The target was the Cro/C1-type helix-turn-helix DNA-binding domain-containing protein of Parapedobacter koreensis, and the binder was a nanobody.

Target sequence: MIIIFFKSYFYGCDYRQMALKQETLTPLGYYLAKKPVSKSKLGRMTGITKDRVGNLCNNIKSKPTIEEVYLIGLAVDGTYEKLMEYLCDGIELRPESEWDVTNAKEDY

Starting nanobody: QVQLQESGGGLVQPGGSLRLSCAASGFTLSNFAMGWFRQAPGKEREFVAASSAYYGSTNYADSVKGRFTISTDNAKNTVYLQMNSLNSGDTAVYYCAAGHPVFRPSRRPERYQYWGQGTQVTVSS

In silico complex, binder last:
Amino acid sequence: MIIIFFKSYFYGCDYRQMALKQETLTPLGYYLAKKPVSKSKLGRMTGITKDRVGNLCNNIKSKPTIEEVYLIGLAVDGTYEKLMEYLCDGIELRPESEWDVTNAKEDY
Amino acid sequence: QVQLQESGGGLVQPGGSLRLSCAASGFTLSNFAMGWFRQAPGKEREFVAASSAYYGSTNYADSVKGRFTISTDNAKNTVYLQMNSLNSGDTAVYYCAAGHPVFRPSRRPERYQYWGQGTQVTVSS
């Protein structure tokens, strides 16, 4: 009991808020943390600045361009597909029942 | 200290309905991606549904679309799976899972760090 709620009392809500601040890593950040390529070397391989790479890894509002994903994938895996699949996990088309129906405004 | 506890499983007739609950303790579930998976005997664990309040999105397995609904009650720190129009193919142990909120609602079990013990759902006439 006490151990379960210790983190909540200490940090006002829970360790998960602290963990979110500590784990500000984006999906790209998590991916690159597992690769043996430094941000500095990645910058030299891709032409993407170290600061830009750092921002892409630590700021969820910072979105990589298609070219950046392609280049980063080549640099760390030799191909772009693994990184693309990792970053796009959970992105899905809308339900097929909606594909052939347009709203009234679009019919004008 | 992080714990997920499923409940609400049981025996139900084909065409019936059941609502599963998953109470979270040791964390605030609205800060996590939440998922439901199921496993029938002799089969691999299969994705059922997932949602993320952060991304405002929900994904369902094709086999349950239109019949199952995932939802949350933040005041009770609980996620639900409403299961309607049940058939024998829905018989399984159902697991609740929680994953890091930075990821979208994933069909992949390896994206989920915390798992409940499971609750049995049996659909038979």
């Amino acid at each position: 009991m006490i151990i379960i709620f210790f983190k909540s009392y200490f940090y006002g809500c829970d360790y998960r808020q602290m963990a979110l601040k500590q784990e500000t890593l984006t999906p790209l950040g998590y991916y690159l943390a597992k690769k043996p390529v430094s941000k500095s070397k990645l910058g030299r391989m891709t032409g993407i600045t170290k600061d830009r790479v750092g921002n892409l890894c630590n700021n969820i509002k910072s979105k990589p361009t298609i070219e950046e994903v392609y280049l980063i994938g080549l640099a760390v895996d030799g191909t772009y597909e693994k990184l693309m699949e990792y970053l796009c996990d959970g992105i899905e088309l809308r339900p097929e029942s909606e594909w052939d129906v347009t709203n009234a405004k679009e019919d004008y | 200290q992080v714990q997920l506890q499923e409940s609400g499983g049981g025996l139900v007739q084909p065409g019936g309905s059941l609502r599963l609950s998953c109470a979270a303790s040791g964390f605030t579930l609205s800060n996590f991606a939440m998922g439901w998976f199921r496993q029938a005997p002799g089969k691999e664990r299969e994705f059922v549904a997932a949602s993320s309040a952060y991304y405002g999105s929900t994904n369902y397995a094709d086999s349950v679309k239109g019949r199952f609904t995932i939802s949350t009650d933040n005041a009770k720190n609980t996620v639900y799976l409403q299961m309607n129009s049940l058939n024998s193919g829905d018989t399984a142990v159902y697991y609740c899972a929680a994953g890091h909120p930075v990821f979208r609602p994933s069909r992949r079990p390896e994206r989920y760090q915390y798992w409940g013990q499971g609750t049995q759902v049996t659909v038979s006439s």

The site combined a largely hydrophobic patch, including the target's P27, Y30, I60 and Y86, with an acidic loop running from D89 through G90 and I91 to E92. The nanobody met it mainly with CDR3, helped by CDR2. Numbering is sequential along each chain and follows no antibody scheme. All structures and effects on binding described here were computed, and none was measured in a laboratory.

Each variant was made from the working design, the best one up to that point, and compared with it. Edits always refer to nanobody residues.

After Y54M in CDR2 and R111V in CDR3, predicted affinity was reduced. Y54 had rested against the target's I60, while R111 had packed on Y86 and formed a salt bridge with D89. The variant could not be placed confidently on the target. Valine cannot make that salt bridge, a plausible cost, but the two edits were not separated.

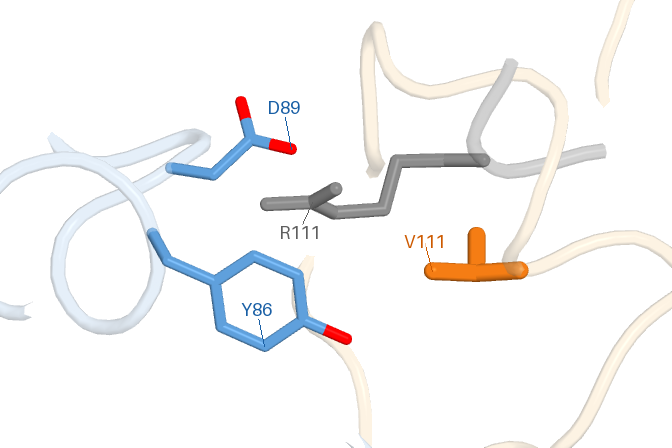
R111V beside the target's Y86 and D89, with the old side chain in gray, the new one in orange and target residues in blue. Only one of the repeated predictions is pictured each time, with dashes for its possible hydrogen bonds; the text goes by what most predictions agree on, which may be fewer bonds.

With H100I and V102Y in CDR3, the nanobody was predicted to hold the target more loosely than the working design did. H100 had packed against and hydrogen-bonded to the target's Y30, and V102 had touched T26, P27, Y30 and I60. No reliable binding mode emerged, so either substitution might have been responsible.

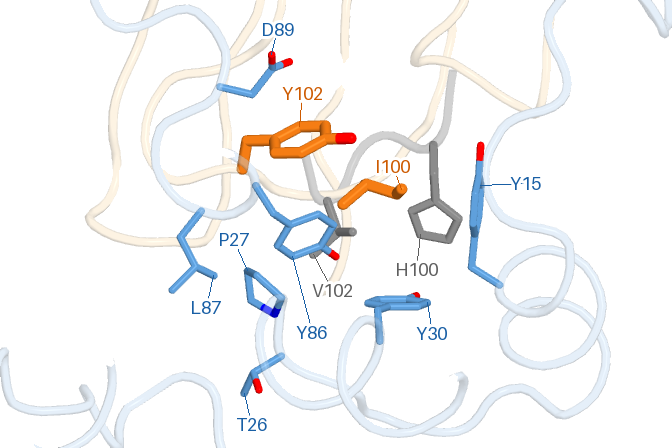
H100I and V102Y among target residues including T26, P27 and Y30.

The predicted affinity conferred by V102F far exceeded that of the working design. The nanobody shifted on the target: where valine had touched T26, P27, Y30 and I60, phenylalanine lay against T24 and I60, and the neighboring P101 left the target's L20. A broad nonpolar ring probably suited this surface better than a short branched side chain. V102F entered the working design.

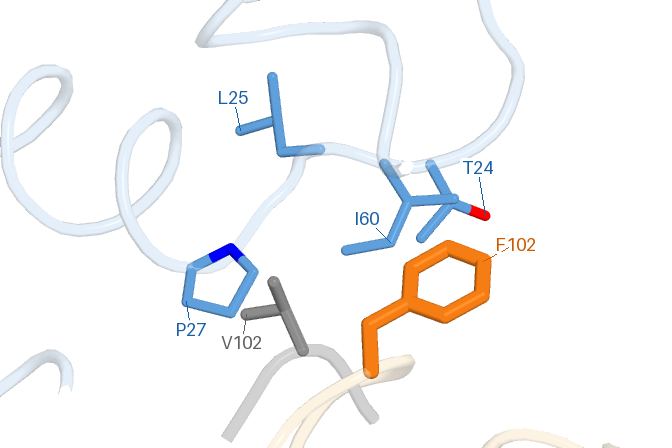
V102F with the target's T24, L25, P27 and I60, the old binder superimposed on the new pose.

The next variant modeled R104Y in CDR3, which appeared to impair binding severely. R104 had lain along the target's G90 and I91, and with tyrosine the pose became uncertain. A rigid ring may have been unable to follow this loop as a flexible side chain could.

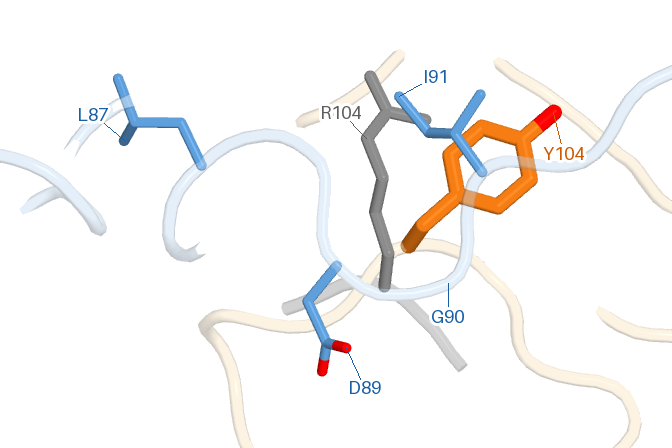
R104Y near the target's L87, D89, G90 and I91.

F103W with R104E probably bound far more loosely than the working design. The nanobody's F103 had sat against the target's P27, Y30 and Y86, with R104 on G90 and I91, and the variant had no dependable pose. Tryptophan may have been too large, or glutamate may have been repelled by the acidic loop.

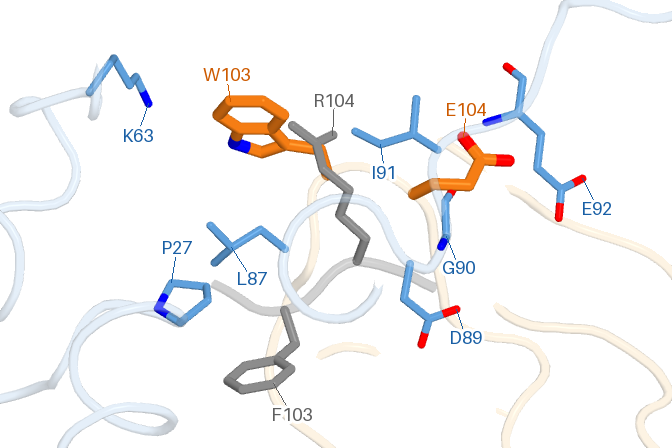
F103W and R104E laid onto the earlier pose, near target residues including P27, D89, G90 and I91.

With Y54P and the CDR3 edit Q113R, the nanobody likely ranked far below the working design as a binder. Y54 had contacted the target's I60, whereas Q113 only grazed K7. No convincing complex formed in the model. Proline removes the ring and constrains the backbone, and arginine could have brought positive charge near a lysine, but neither effect was isolated.

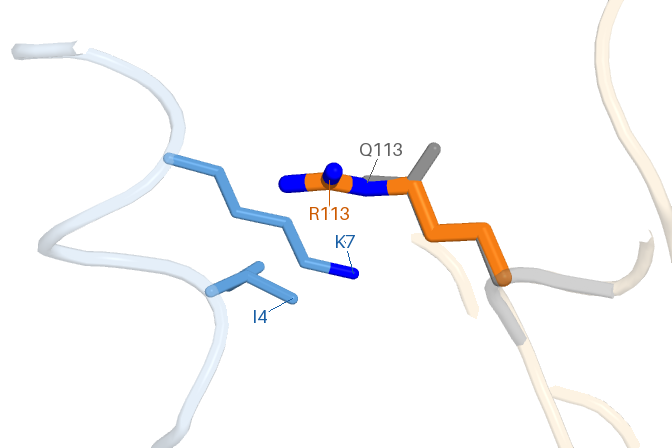
Q113R laid onto the earlier pose, with the target's I4 and K7.

Following Y55R in CDR2 and H100Y, predicted affinity dropped sharply. Y55 had only brushed the target's I60, and H100 had packed on Y30. The variant's position on the target was unresolved, leaving open whether the new charge or the larger ring mattered more.

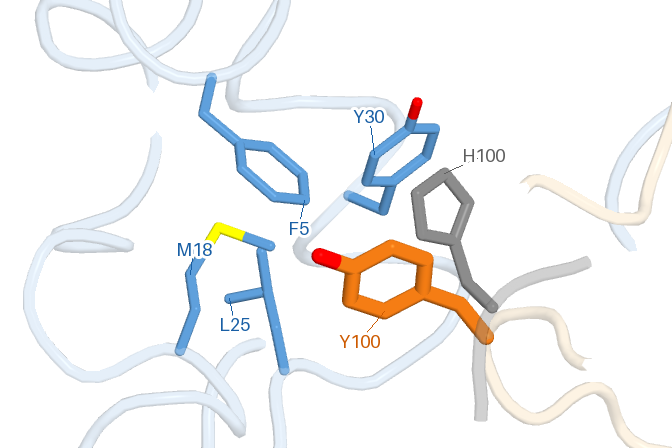
H100Y with the target's F5, M18, L25 and Y30.

After Y55K alone, the nanobody was expected to hold on much more loosely than the working design. It lacked a confident pose, and the loss of a glancing contact with the target's I60 does not explain so large an effect. The tyrosine may have helped shape CDR2, or a positive charge may have been unwelcome there.

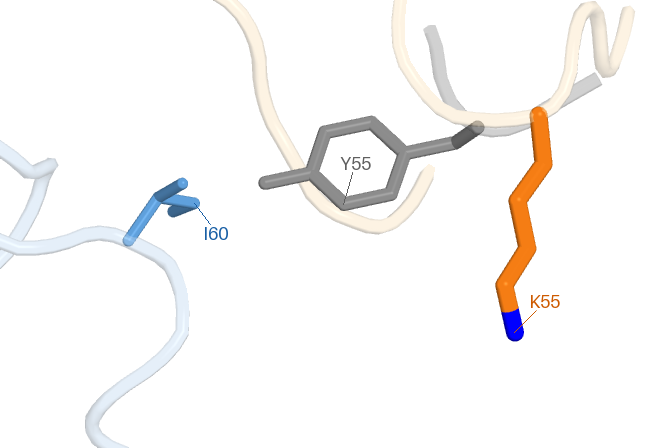
Y55K laid onto the earlier pose, beside the target's I60.

The computed affinity with S106D in CDR3 trailed that of the working design by a wide margin. S106 had hydrogen-bonded to the target's D89, and the variant found no settled pose. Aspartate would replace a hydrogen-bond donor with a negative charge facing another negative charge, so repulsion was the likely cause.

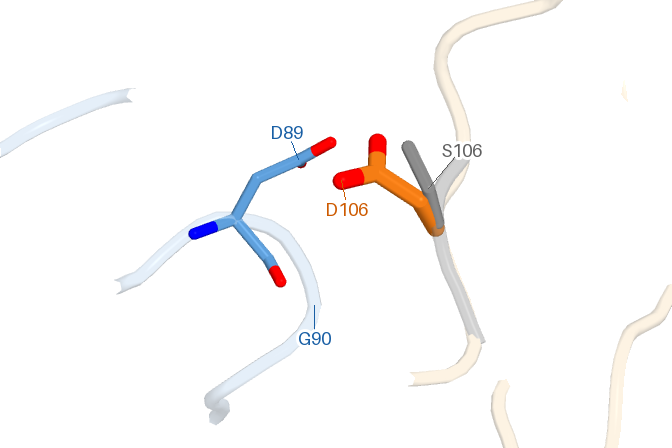
S106D laid onto the earlier pose, with the target's D89 and G90.

When Y54W was modeled, it appeared to leave binding essentially unaffected. Tryptophan packed on the target's I60 just as tyrosine had. The position evidently had room for a larger aromatic ring but gained nothing from it, and the working design kept Y54.

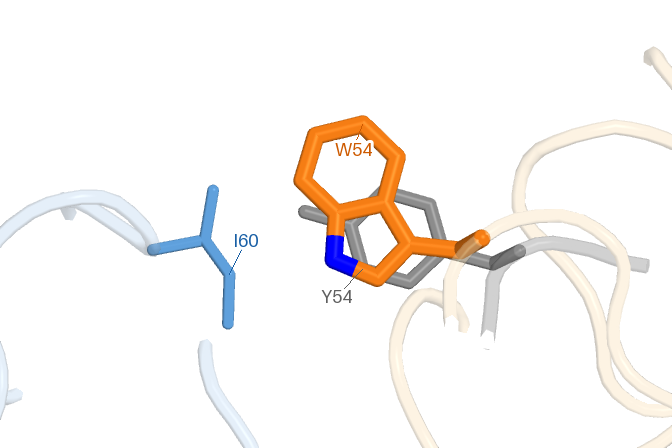
Y54W beside the target's I60.

P101Y in CDR3 probably made a far looser binder than the working design. P101 had rested on the target's T24, and the tyrosine variant could not be positioned reliably. Proline restricts the backbone, so it may have held the adjacent F102 and F103 in place, something tyrosine could not do.

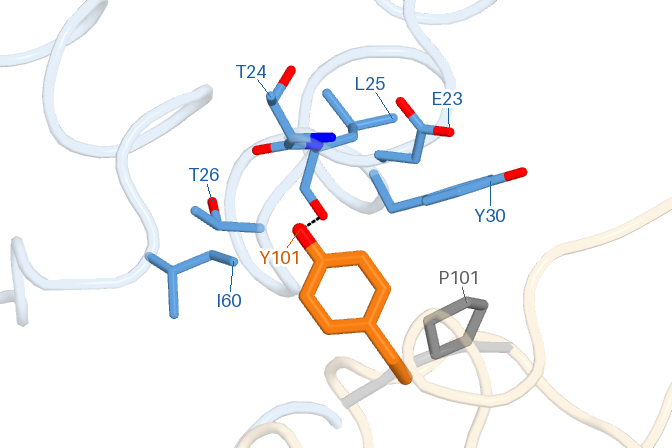
P101Y among target residues including T24, L25, T26 and Y30.

With H100L and P109E, both in CDR3, the nanobody likely ranked above the working design as a binder. Leucine packed on the target's Y30, as histidine had, while position 109 had no lasting target contact before or after. Leucine may have offered the ring a better nonpolar partner, or glutamate may have altered the loop's shape, so neither edit could be credited alone. Both were carried forward.

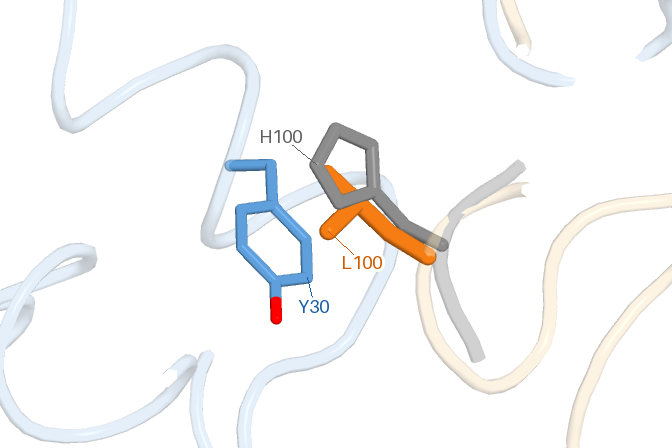
H100L beside the target's Y30.

Predicted affinity after F32N in CDR1 was improved. Neither the phenylalanine nor the asparagine touched the target consistently, so direct contacts did not explain the gain. The pose did shift, which suggested an indirect effect on how the binding loops were presented. F32N joined the working design.

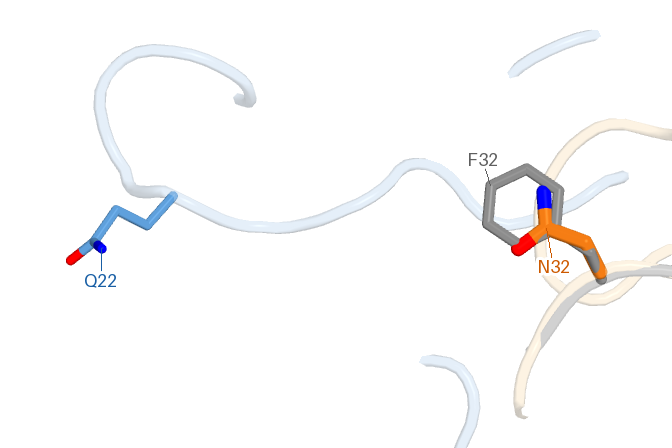
F32N with the target's Q22.

Carrying A53W in CDR2 together with R104Y, the nanobody was predicted to grip far more loosely than the working design. Position 53 made no stable target contact with either side chain. R104 had packed on the target's D89, G90 and I91, and tyrosine kept only the latter two. Elsewhere, the nanobody's R108 gained a salt bridge with D89 and its R111 a hydrogen bond to the backbone of Y86. Added polar contacts were thus no guarantee of a better prediction.

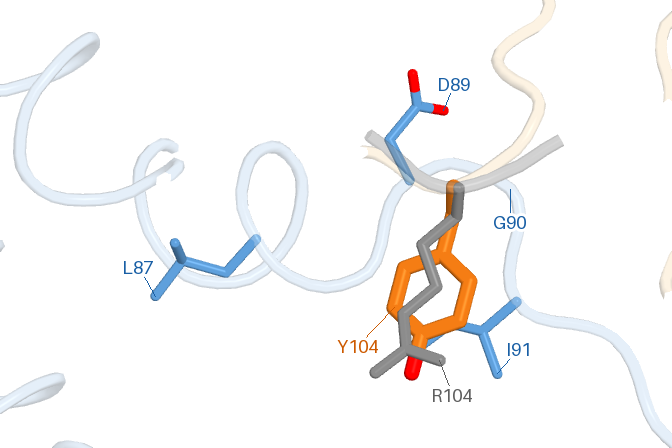
R104Y in the variant that also carried A53W, with the target's L87, D89, G90 and I91.

The modeled affinity conferred by R104Y on its own fell far short of the working design's. Tyrosine again touched the target's G90 and I91 but not D89, and the pose shifted. This edit was therefore sufficient for a large predicted loss without A53W, consistent with a ring fitting poorly against the loop.

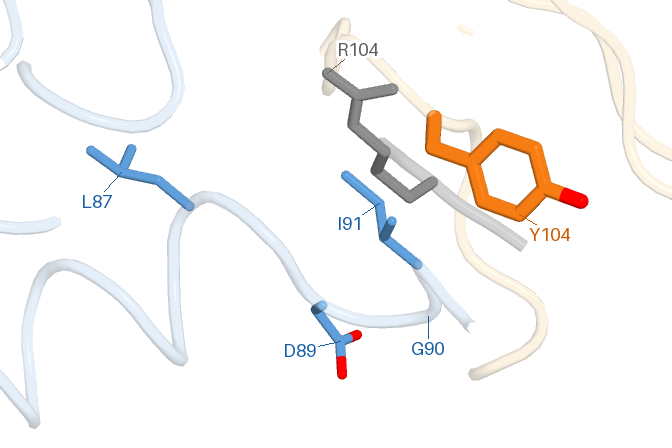
R104Y alone, with the target's L87, D89, G90 and I91.

Modeled together, N59D in CDR2 and F102I appeared to weaken binding greatly. N59 had hydrogen-bonded to the backbone of the target's G90 and packed on E92, while F102 by then covered T24, P27 and I60. No trustworthy pose remained. Aspartate would bring negative charge near E92 and isoleucine would give up the ring, and either could have contributed.

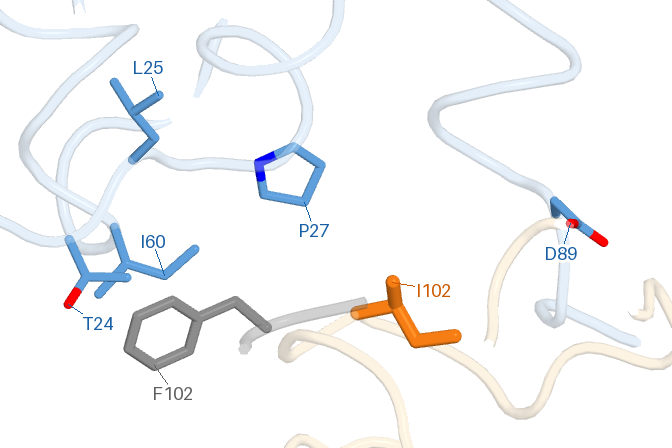
F102I laid onto the earlier pose, with target residues including T24, P27 and I60.

R104N was probably indistinguishable from the working design in affinity. Asparagine kept the contacts with the target's G90 and I91 and lost the one with D89, exactly as tyrosine had. Neither that contact nor the positive charge seemed essential, then, and tyrosine's bulk or shape became the likelier reason for its cost. The working design retained R104.

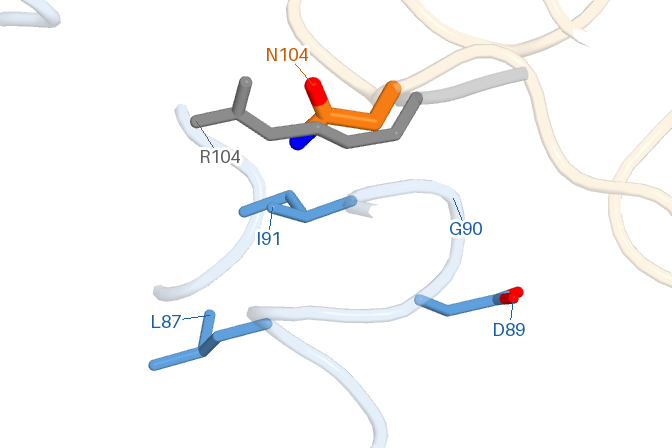
R104N near the target's L87, D89, G90 and I91.

With the reversions F102V and E109P, the nanobody likely ranked far below the working design as a binder. F102 had spanned the target's T24, P27 and I60, E109 had made no regular contact, and the variant's pose was uncertain. The result agreed with the earlier benefit of V102F, although the restored proline may have shared in the loss.

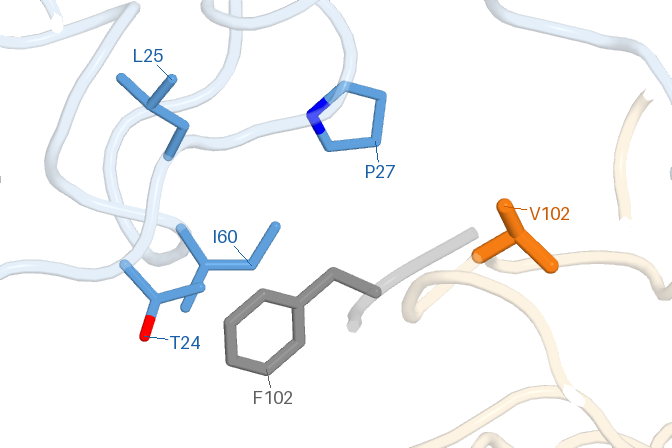
F102V laid onto the earlier pose, with the target's T24, L25, P27 and I60.

When P101Y was tried on the current working design, predicted affinity was greatly reduced. Proline had again been resting on the target's T24, and tyrosine again left no credible pose. The same result in two backgrounds supported the inference that this position needed proline's compactness or rigidity.

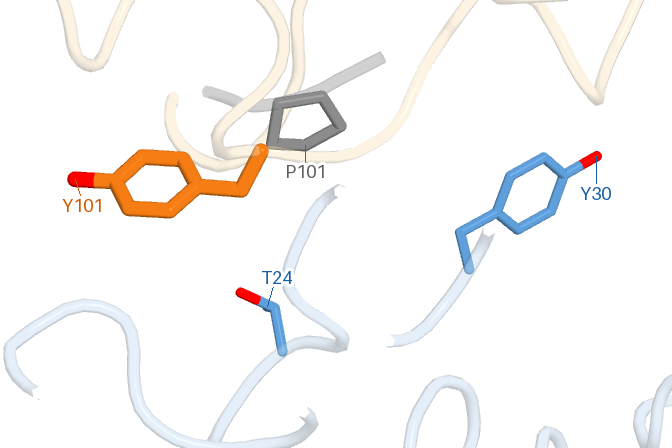
P101Y with the target's T24 and Y30.

The best design overall carried F32N, H100L, V102F and P109E. It was predicted to bind far better than the starting nanobody, and its interface was modeled with confidence.

Final nanobody: QVQLQESGGGLVQPGGSLRLSCAASGFTLSNNAMGWFRQAPGKEREFVAASSAYYGSTNYADSVKGRFTISTDNAKNTVYLQMNSLNSGDTAVYYCAAGLPFFRPSRREERYQYWGQGTQVTVSS

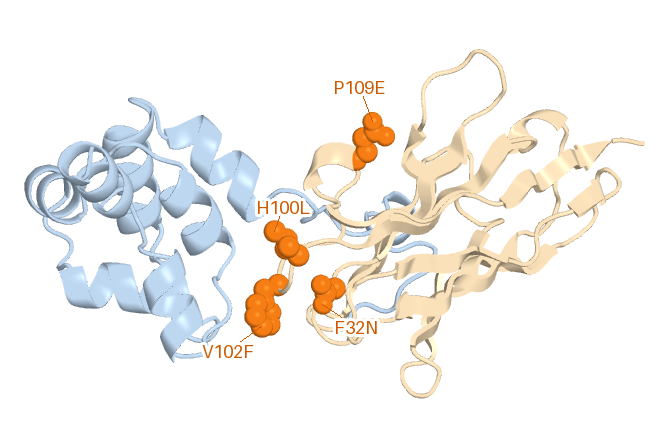
The final complex, with the target in pale blue, the nanobody in pale orange and the side chains that differ from the start as orange spheres.

For the target's hydrophobic patch, the predictions favored a run of nonpolar CDR3 residues: L100 on Y30, P101 on T24, F102 across T24, P27 and I60, and F103 on P27, Y30 and Y86. The clearest evidence was for phenylalanine at 102 and for keeping proline at 101, while L100 was supported only in combination with E109. At the edge of the interface, they accepted tyrosine or tryptophan at the nanobody's position 54 against I60, and preferred tyrosine to lysine at 55 and asparagine to phenylalanine at 32.

For the target's acidic loop, the favored design supplied hydrogen-bond donors and positive charge. Its N59 bonded to the backbone of G90 and its S106 to D89, R107 and R111 formed salt bridges with E92 and D89 respectively, and R108 packed on D89, though most of these positions were never changed alone. Position 104 took either arginine or asparagine against G90 and I91. The predictions argued against tyrosine at 101 or 104, against aspartate at 106 and, less certainly, against acidic side chains at 59 and 104, which also face this negatively charged loop.